# Nanobody design against a Fibrella peptidylprolyl isomerase

Target, a peptidylprolyl isomerase from Fibrella or one domain of it: MYLPDGTIHEIDSSETIIDVGGNATLVLMYSRVTNNNVVYTDSTAILEIQSLYRMLKNGYNFHDLAVKYSQDPGSYKSGGTLKPSTTDDYVPEFRSAVLALTKDGISRPFKTDFGYHIVQLVGVKEGLYTARHILLRVD

Starting nanobody (both chains are numbered sequentially): QVQLQESGGGLVQPGGSLRLSCAASGSDFRSSIVGWYRQAPGKQREPVAISRFPTRTRYAEPVKGRFTISRDNAQNKVYLQMNSLKPEDTAVYYCWLREFLRRKPSWGQGTQVTVSS

Predicted complex (target, then binder):
């Protein structure tokens, strides 16, 4: 479910927080649908990804947050789950974040060329890392 | 894996226009960074234009205002509209794609653009 085709959104609006059943409410000014057409600046993405990180630390379900808020069209519907990987071909920041985790560990927010992420290591089997992530894209 | 096929190159007079097209297959195109590089004879391959979702584009300084990159995510195509062409623009133009989260790009075979009177 997507907002209109990526036309400019005013992220500086007072309604940038959507209610996820906790201490924070995320409200999208121009849509009743989730995350995928919200356009972040770097500063608004930082605030939002930090809010998601706090929700995760407070026990919110990673799968549910990824479905609602992740802007990775290839993984959001599956709770952010990525194909198993040796990590060698990942961008350096993502690879480093995955390799720093133990099973079920959740990273702090970090940036790549694609935007801001939080990643969780789901498991490692035969040298293949299965991770899931939440992505907020920066224009 | 990812396959890229360029088209639209050719011979054109100075001041003319060409539109390059690149068809991509085997990737999640919407999430990929896509663009164009060029290589003139005796020179290193250099970036020309880059497009990333949702609307971010960047241009090399010599082509700003003359070239426009665009993409069609439904058809997995990226385009380069080249206007006000100069002899300095003569090069092989390569389509280029880096898949989501991947370090290493994929390259097309290139299409020759020649600008001469």
């Amino acid at each position: 479910m997507y907002l209109p085709d990526g036309t400019i959104h005013e992220i500086d609006s007072s309604e940038t927080i959507i209610d996820v059943g906790g201490n924070a409410t995320l409200v999208l000014m121009y849509s009743r649908v989730t995350n995928n057409n919200v356009v972040y600046t770097d500063s608004t993405a930082i605030l939002e990804i930090q809010s998601l990180y706090r929700m995760l630390k407070n026990g919110y379900n990673f799968h549910d947050l990824a479905v609602k808020y992740s802007q990775d069209p290839g993984s959001y519907k599956s709770g952010g789950t990525l194909k198993p990987s040796t990590t060698d071909d990942y961008v350096p920041e993502f690879r480093s974040a995955v390799l720093a985790l133990t099973k079920d560990g959740i990273s702090r927010p970090f940036k790549t060329d694609f935007g801001y992420h939080i990643v969780q290591l789901v498991g490692v089997k035969e040298g293949l890392y299965t991770a899931r992530h939440i992505l907020l894209r920066v224009d | 894996q990812v396959q890229l096929q360029e088209s639209g190159g050719g011979l054109v007079q100075p001041g003319g226009s060409l539109r390059l097209s690149c068809a991509a297959s085997g990737s999640d195109f919407r999430s990929s960074i896509v663009g164009w590089y060029r290589q003139a004879p005796g020179k290193q391959r250099e970036p020309v234009a880059i497009s990333r979702f949702p609307t971010r584009t960047r241009y090399a300084e010599p082509v700003k205002g003359r070239f426009t990159i665009s993409r069609d995510n439904a058809q997995n195509k990226v385009y380069l509209q080249m206007n006000s062409l100069k002899p300095e623009d003569t090069a092989v133009y390569y389509c280029w794609l880096r898949e989501f989260l991947r370090r290493k790009p994929s390259w097309g075979q290139g299409t020759q653009v020649t600008v001469s009177s």

All structures and outcomes described here were predicted computationally, and none has been tested by experiment.

## Side chains of CDR2 and CDR3

The first design made the changes T55Y + R56N + F100K. In the starting binder, Thr55 grazed the target's Asp139, Arg56 rested against it, and Phe100 lay against the target's Asp72, Phe114, His133 and Leu135. Introduced into the binder, the changes gave a greatly compromised predicted affinity. No reliable pose emerged. Placing a charged lysine in partly hydrophobic surroundings was a plausible cause, although the three changes could not be separated.

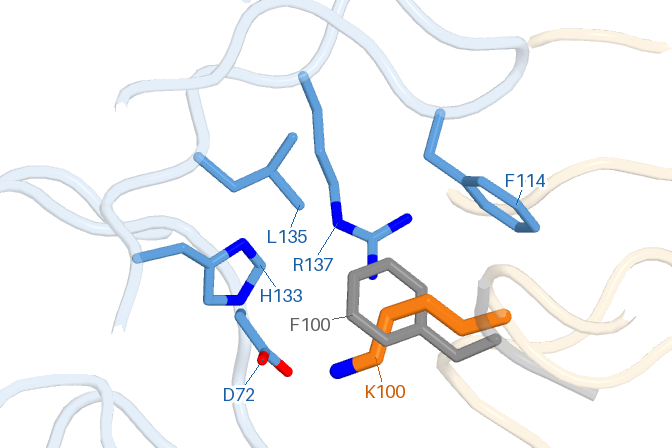
F100K, overlaid on the earlier pose, near the target's Asp72, Phe114, His133 and Leu135, with the old side chain gray, the new one orange and target residues blue. Dashes in these pictures mark polar contacts in a single prediction; only those that persist from model to model count as bonds in the text.

The second design, R98N, replaced an arginine that formed a salt bridge with the target's Asp113. For binding to the target, the prediction was unfavorable. The binder could no longer be placed with confidence, probably because the short, neutral asparagine could not sustain that ion pair.

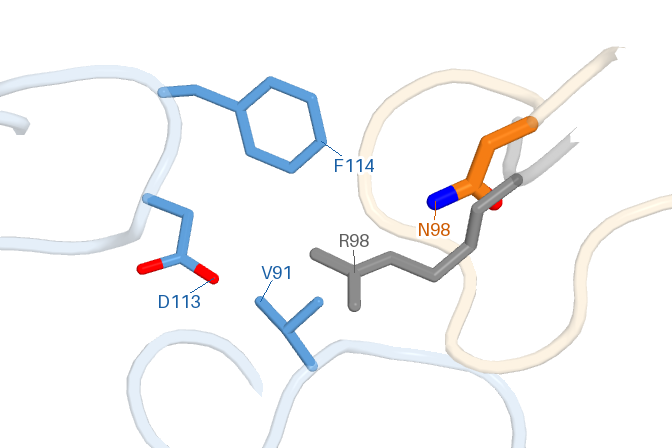
R98N with the target's Val91, Asp113 and Phe114.

R56V + R98K + L101D altered the binder's contacts with the target's Asp139 and Asp113, together with Leu101. This leucine nestled against the target's Tyr90, Phe94 and Phe114 and made a backbone hydrogen bond with Val91. As a variant of the working design, still the starting sequence, this was predicted to be a far weaker binder. Its pose was uncertain. Lysine preserved the charge at position 98, whereas aspartate at 101 brought a carboxylate among aromatic rings, making it the likelier culprit.

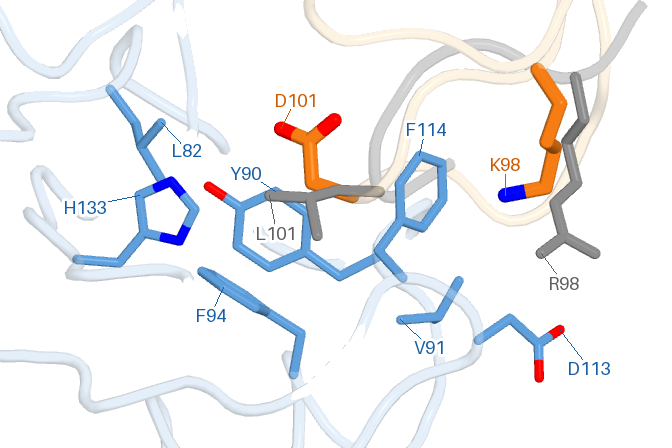
L101D and R98K with the target's Tyr90, Phe94, Asp113 and Phe114.

## The regions facing the target's Asp89 and Asp139

R30L + R56S + R103F replaced three arginines. Arg30 brushed the target's Pro73, Arg56 lay on Asp139, and Arg103 touched Tyr90 and Pro92 while bonding backbone to backbone with Asp89. With these changes, the modelled binder ended up binding about as well as before, and they were not retained. Leu30 settled on Pro73, Ser56 still reached Asp139, and Phe103 lay against Asp89 with the backbone bond intact. The binder's Arg98 gained contact with the target's Phe114, while its Phe53 left Arg137. Gains and losses may have cancelled.

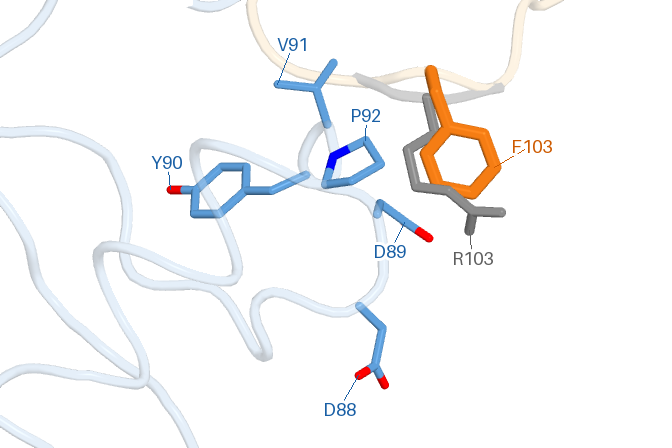
R103F beside the target's Asp89, Tyr90 and Pro92.

R102S shortened a side chain that leaned on the target's Asp89. Introduced alone, it improved the predicted affinity, and this became the working design. Ser102 only skimmed the target's Asp89, Val91 and Phe114, and the binder's Arg103 lost contact with Pro92. These contacts did not explain the gain, though the bulky arginine, which had formed no salt bridge, may have fitted awkwardly.

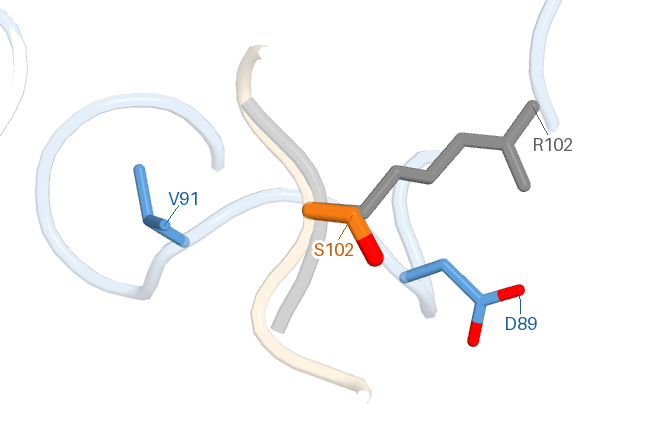
R102S near the target's Asp89 and Val91.

P54E + R56K + T57I lay wholly in CDR2. Pro54 and Arg56 both touched the target's Asp139, the arginine also hydrogen bonding to its backbone, while Thr57 had no stable partner. The set had essentially no effect on predicted binding and was set aside. Glu54 formed a salt bridge with the target's Arg137, and the binder's Phe53 reached Phe114. Lys56 stayed on Asp139 without the hydrogen bond, a loss that perhaps offset those gains, and Ile57 found no partner.

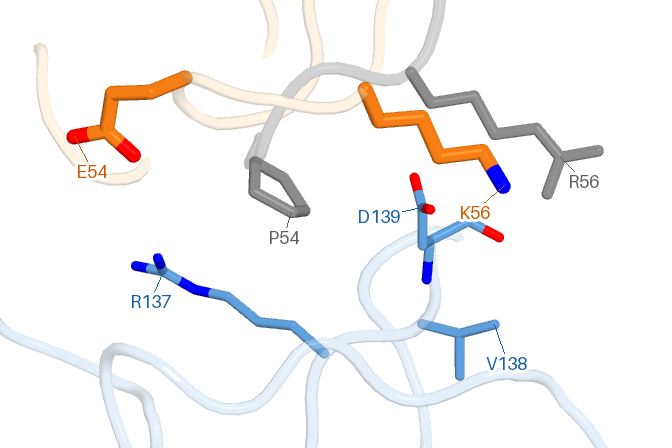
R56K and P54E with the target's Arg137, Val138 and Asp139.

## CDR3 and the target's aromatic residues

F100Y added a hydroxyl to the ring that lay against the target's Asp72, Phe114, His133 and Leu135. As a variant of the working design, it was computed to be a much weaker binder. No dependable pose remained. Since this was the only change, the site appeared to lack either room for the hydroxyl or a partner to compensate for burying it.

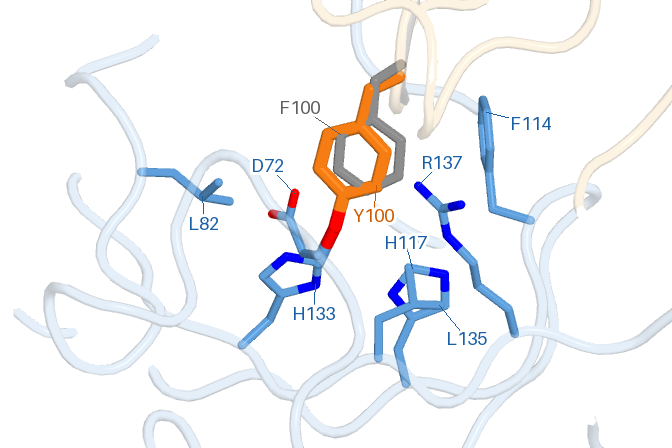
F100Y among the target's Asp72, Phe114, His133 and Leu135.

R56I + F100I + S102A changed the same phenylalanine, the arginine bonded to the target's Asp139, and the serine that skimmed Asp89. Here the binder ended up binding worse in the prediction. Ile100 kept the target's Asp72 and Phe114 but lost His133 and Leu135, Ile56 touched Asp139 without a hydrogen bond, and Ala102 behaved much like serine. The binder's Arg30 also approached the like-charged Lys77 of the target. These small penalties may have accumulated with nothing to offset them.

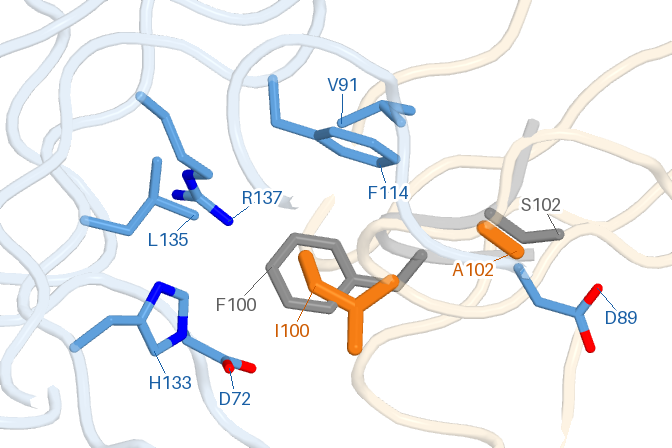
F100I and S102A with the target's Asp89, Phe114, His133 and Leu135.

The changes R98Y + L101W + R103V came next. Arg98 paired with the target's Asp113, Leu101 now lay against Leu82, Tyr90 and Phe94, and Arg103 ran along Asp88 to Val91, bonding to the backbones of Asp88 and Asp89. Introduced together, the changes severely compromised the predicted affinity. The pose was unresolved. Removing the salt bridge, as in R98N, probably contributed, and tryptophan may have been too large for the leucine's site.

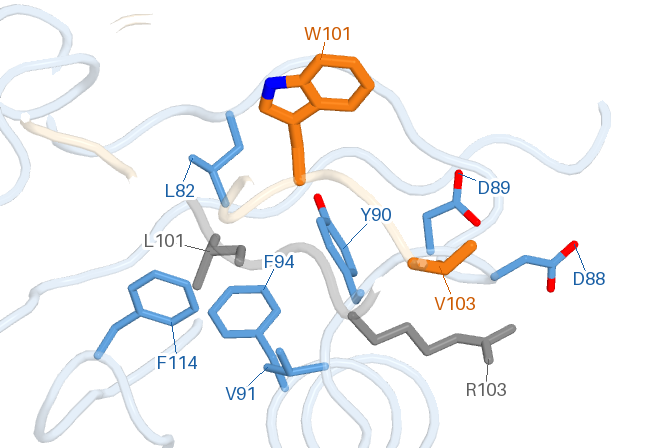
L101W and R103V, overlaid on the earlier pose, with the target's Leu82, Asp89, Tyr90 and Phe94.

## The loops around the target's Phe114 and Arg137

In S31F + I33N + F53E + T55Y, the replaced Ser31 had lightly touched the target's Pro73 and Phe114, Ile33 had rested on Phe114, Phe53 on Arg137, and Thr55 had grazed Asp139. The combination was strongly unfavorable for predicted binding. It yielded no trustworthy pose. Two hydrophobic contact residues had become polar and two small residues bulky, so both lost packing and crowding were possible causes.

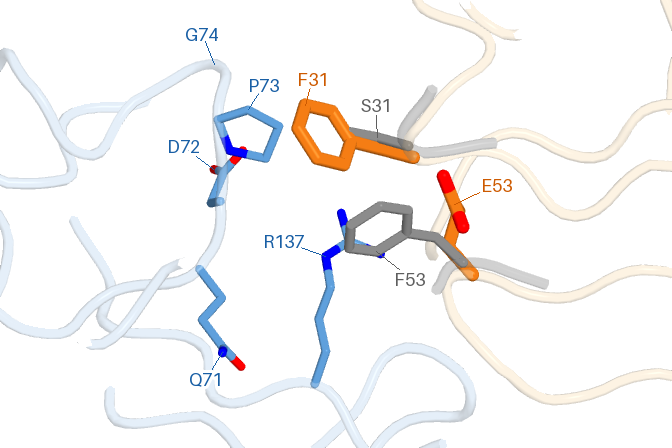
F53E and S31F, overlaid on the earlier pose, near the target's Asp72, Pro73 and Arg137.

S31A + R52Y + F53E + L101S revisited Ser31 and Phe53. It also replaced Arg52, which hydrogen bonded to the backbone of the target's Asp113, and Leu101, which lay against Leu82, Tyr90 and Phe94. This variant of the working design was expected to be a far weaker binder. Its position on the target was indeterminate. Serine probably could not fill the leucine's hydrophobic site, but the changes at 52 and 53 may have mattered as much.

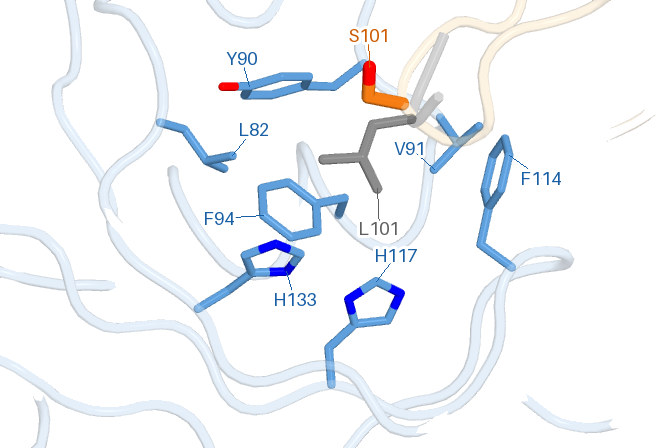
L101S, overlaid on the earlier pose, with the target's Leu82, Tyr90 and Phe94.

P54E + R56K + F100I + S102K changed two residues touching the target's Asp139, the phenylalanine against Asp72, Phe114, His133 and Leu135, and the serine near Asp89. With this set, the binder ended up with better predicted binding, and it became the working design. Lys102 formed a salt bridge with the target's Asp89 and touched Tyr90, Glu54 paired with Arg137, Lys56 stayed on Asp139, and Ile100 retained only Phe114. In CDR1, Arg30 settled on the target's Pro73, and Ser31 gained hydrogen bonds to Asp72 and the Gly74 backbone. The other three changes had appeared earlier without benefit, which pointed to Lys102, although no design isolated it.

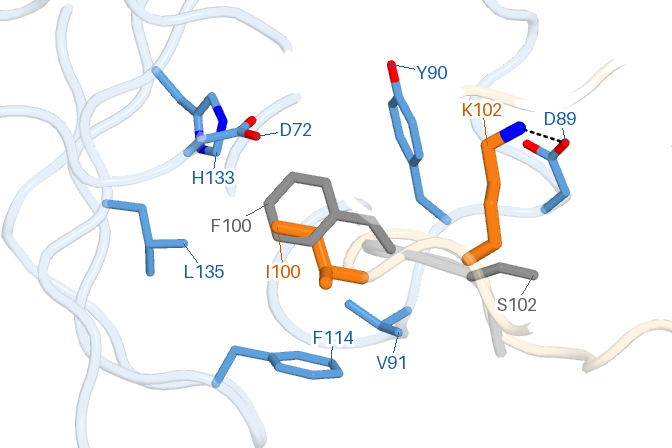
F100I and S102K with the target's Asp89, Tyr90 and Phe114.

## The rim of the interface

D28G + R52T + R103I replaced Asp28, which brushed the target's Gly74, Arg52, now lying on Phe114, and Arg103, which bonded to the backbones of Asp88 and Asp89. Introduced into the binder, these changes compromised the computed affinity. The pose moved, and neither Gly28 nor Thr52 held a contact. Ile103 kept the backbone bond to Asp89 but lost the one to Asp88. The binder's Arg30 and Lys56 also let go of the target, and new contacts from Ser27 to the target's Lys83 and from Ile100 to Leu135 apparently did not compensate.

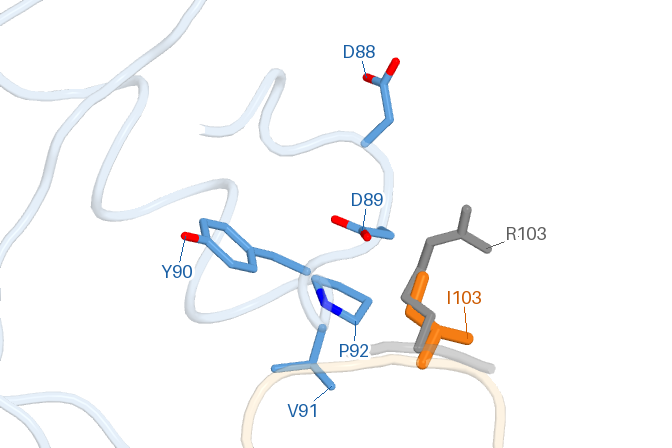
R103I along the target's Asp88, Asp89, Tyr90 and Val91.

R30A + T55D + T57I changed the arginine on the target's Pro73 and two threonines without lasting contacts. The predicted effect on binding was favorable, and all three changes entered the working design. In a shifted pose, Ala30 still touched Pro73, Asp55 formed a salt bridge with the target's Arg137, Ile57 remained free, and Lys56 left Asp139. The new ion pair was a plausible source of the gain, as was shedding an arginine where a methyl group sufficed.

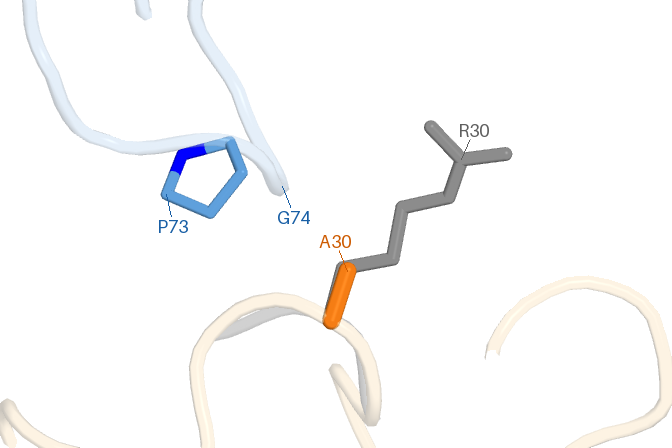
R30A near the target's Pro73 and Gly74, with the earlier binder overlaid on the variant's pose.

I33V + R58N + P105S altered Ile33 on the target's Phe114, Arg58, then in a salt bridge with the target's Glu10, and Pro105, which had no steady contact. As a variant of the working design, it was predicted to be a stronger binder and was adopted. The pose moved again. Val33 kept Phe114, neither Asn58 nor Ser105 engaged the target, and the binder's Arg103 gained packing against Asp89. The contacts offered no clear explanation, although the binder's Lys56 now paired with Glu10 and may have made up for the lost bridge.

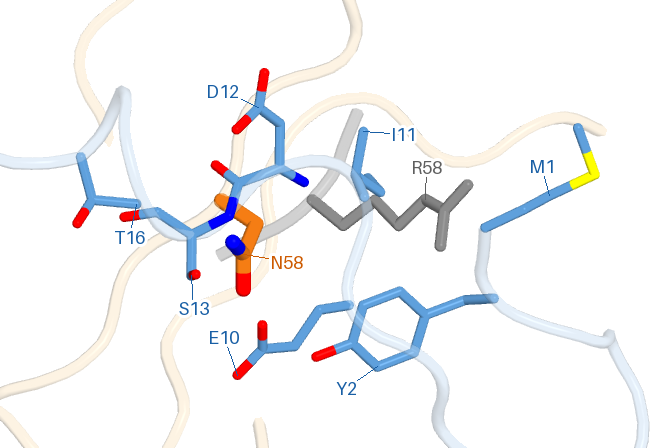
R58N near the target's Glu10, Ile11 and Asp12.

## What the target asks of a binder

This last design was the best overall, with a confidently modelled interface and far better predicted binding than the start. It carried R30A + I33V + P54E + T55D + R56K + T57I + R58N + F100I + R102K + P105S.

Final sequence: QVQLQESGGGLVQPGGSLRLSCAASGSDFASSVVGWYRQAPGKQREPVAISRFEDKINYAEPVKGRFTISRDNAQNKVYLQMNSLKPEDTAVYYCWLREILKRKSSWGQGTQVTVSS

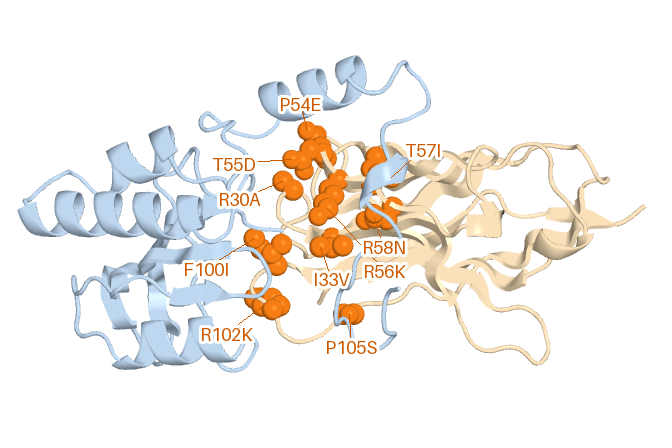
The final complex, with the target pale blue, the binder pale orange and the side chains that differ from the start shown as orange spheres.

The predictions favored a hydrophobic centre. The binder's Leu101 lay against the target's Leu82, Tyr90, Phe94 and His133 and bonded to the Val91 backbone, while Val33, Phe53 and Ile100 gathered around Phe114. Position 100 accepted phenylalanine or, in suitable company, isoleucine.

Around this centre, the predictions favored complementary charges: Lys102 for the target's Asp89, Asp55 for Arg137, and Arg52 and Lys56 for Asp139 and Glu10. Arg103 secured the backbone at the target's Asp88 and Asp89, and the small Ala30 and Ser31 suited the loop from Asp72 to Gly74. Arg98 also appeared worth keeping, since every design that replaced it fared worse, although its salt bridge was absent from the final interface.

The clearest changes to avoid, each predicted to weaken binding on its own, were tyrosine at 100 and asparagine at 98. Lysine at 100, aspartate, serine or tryptophan at 101, glutamate at 53, tyrosine at 55 and the loss of Arg52 were also disfavored, but only in combinations that left their individual effects uncertain.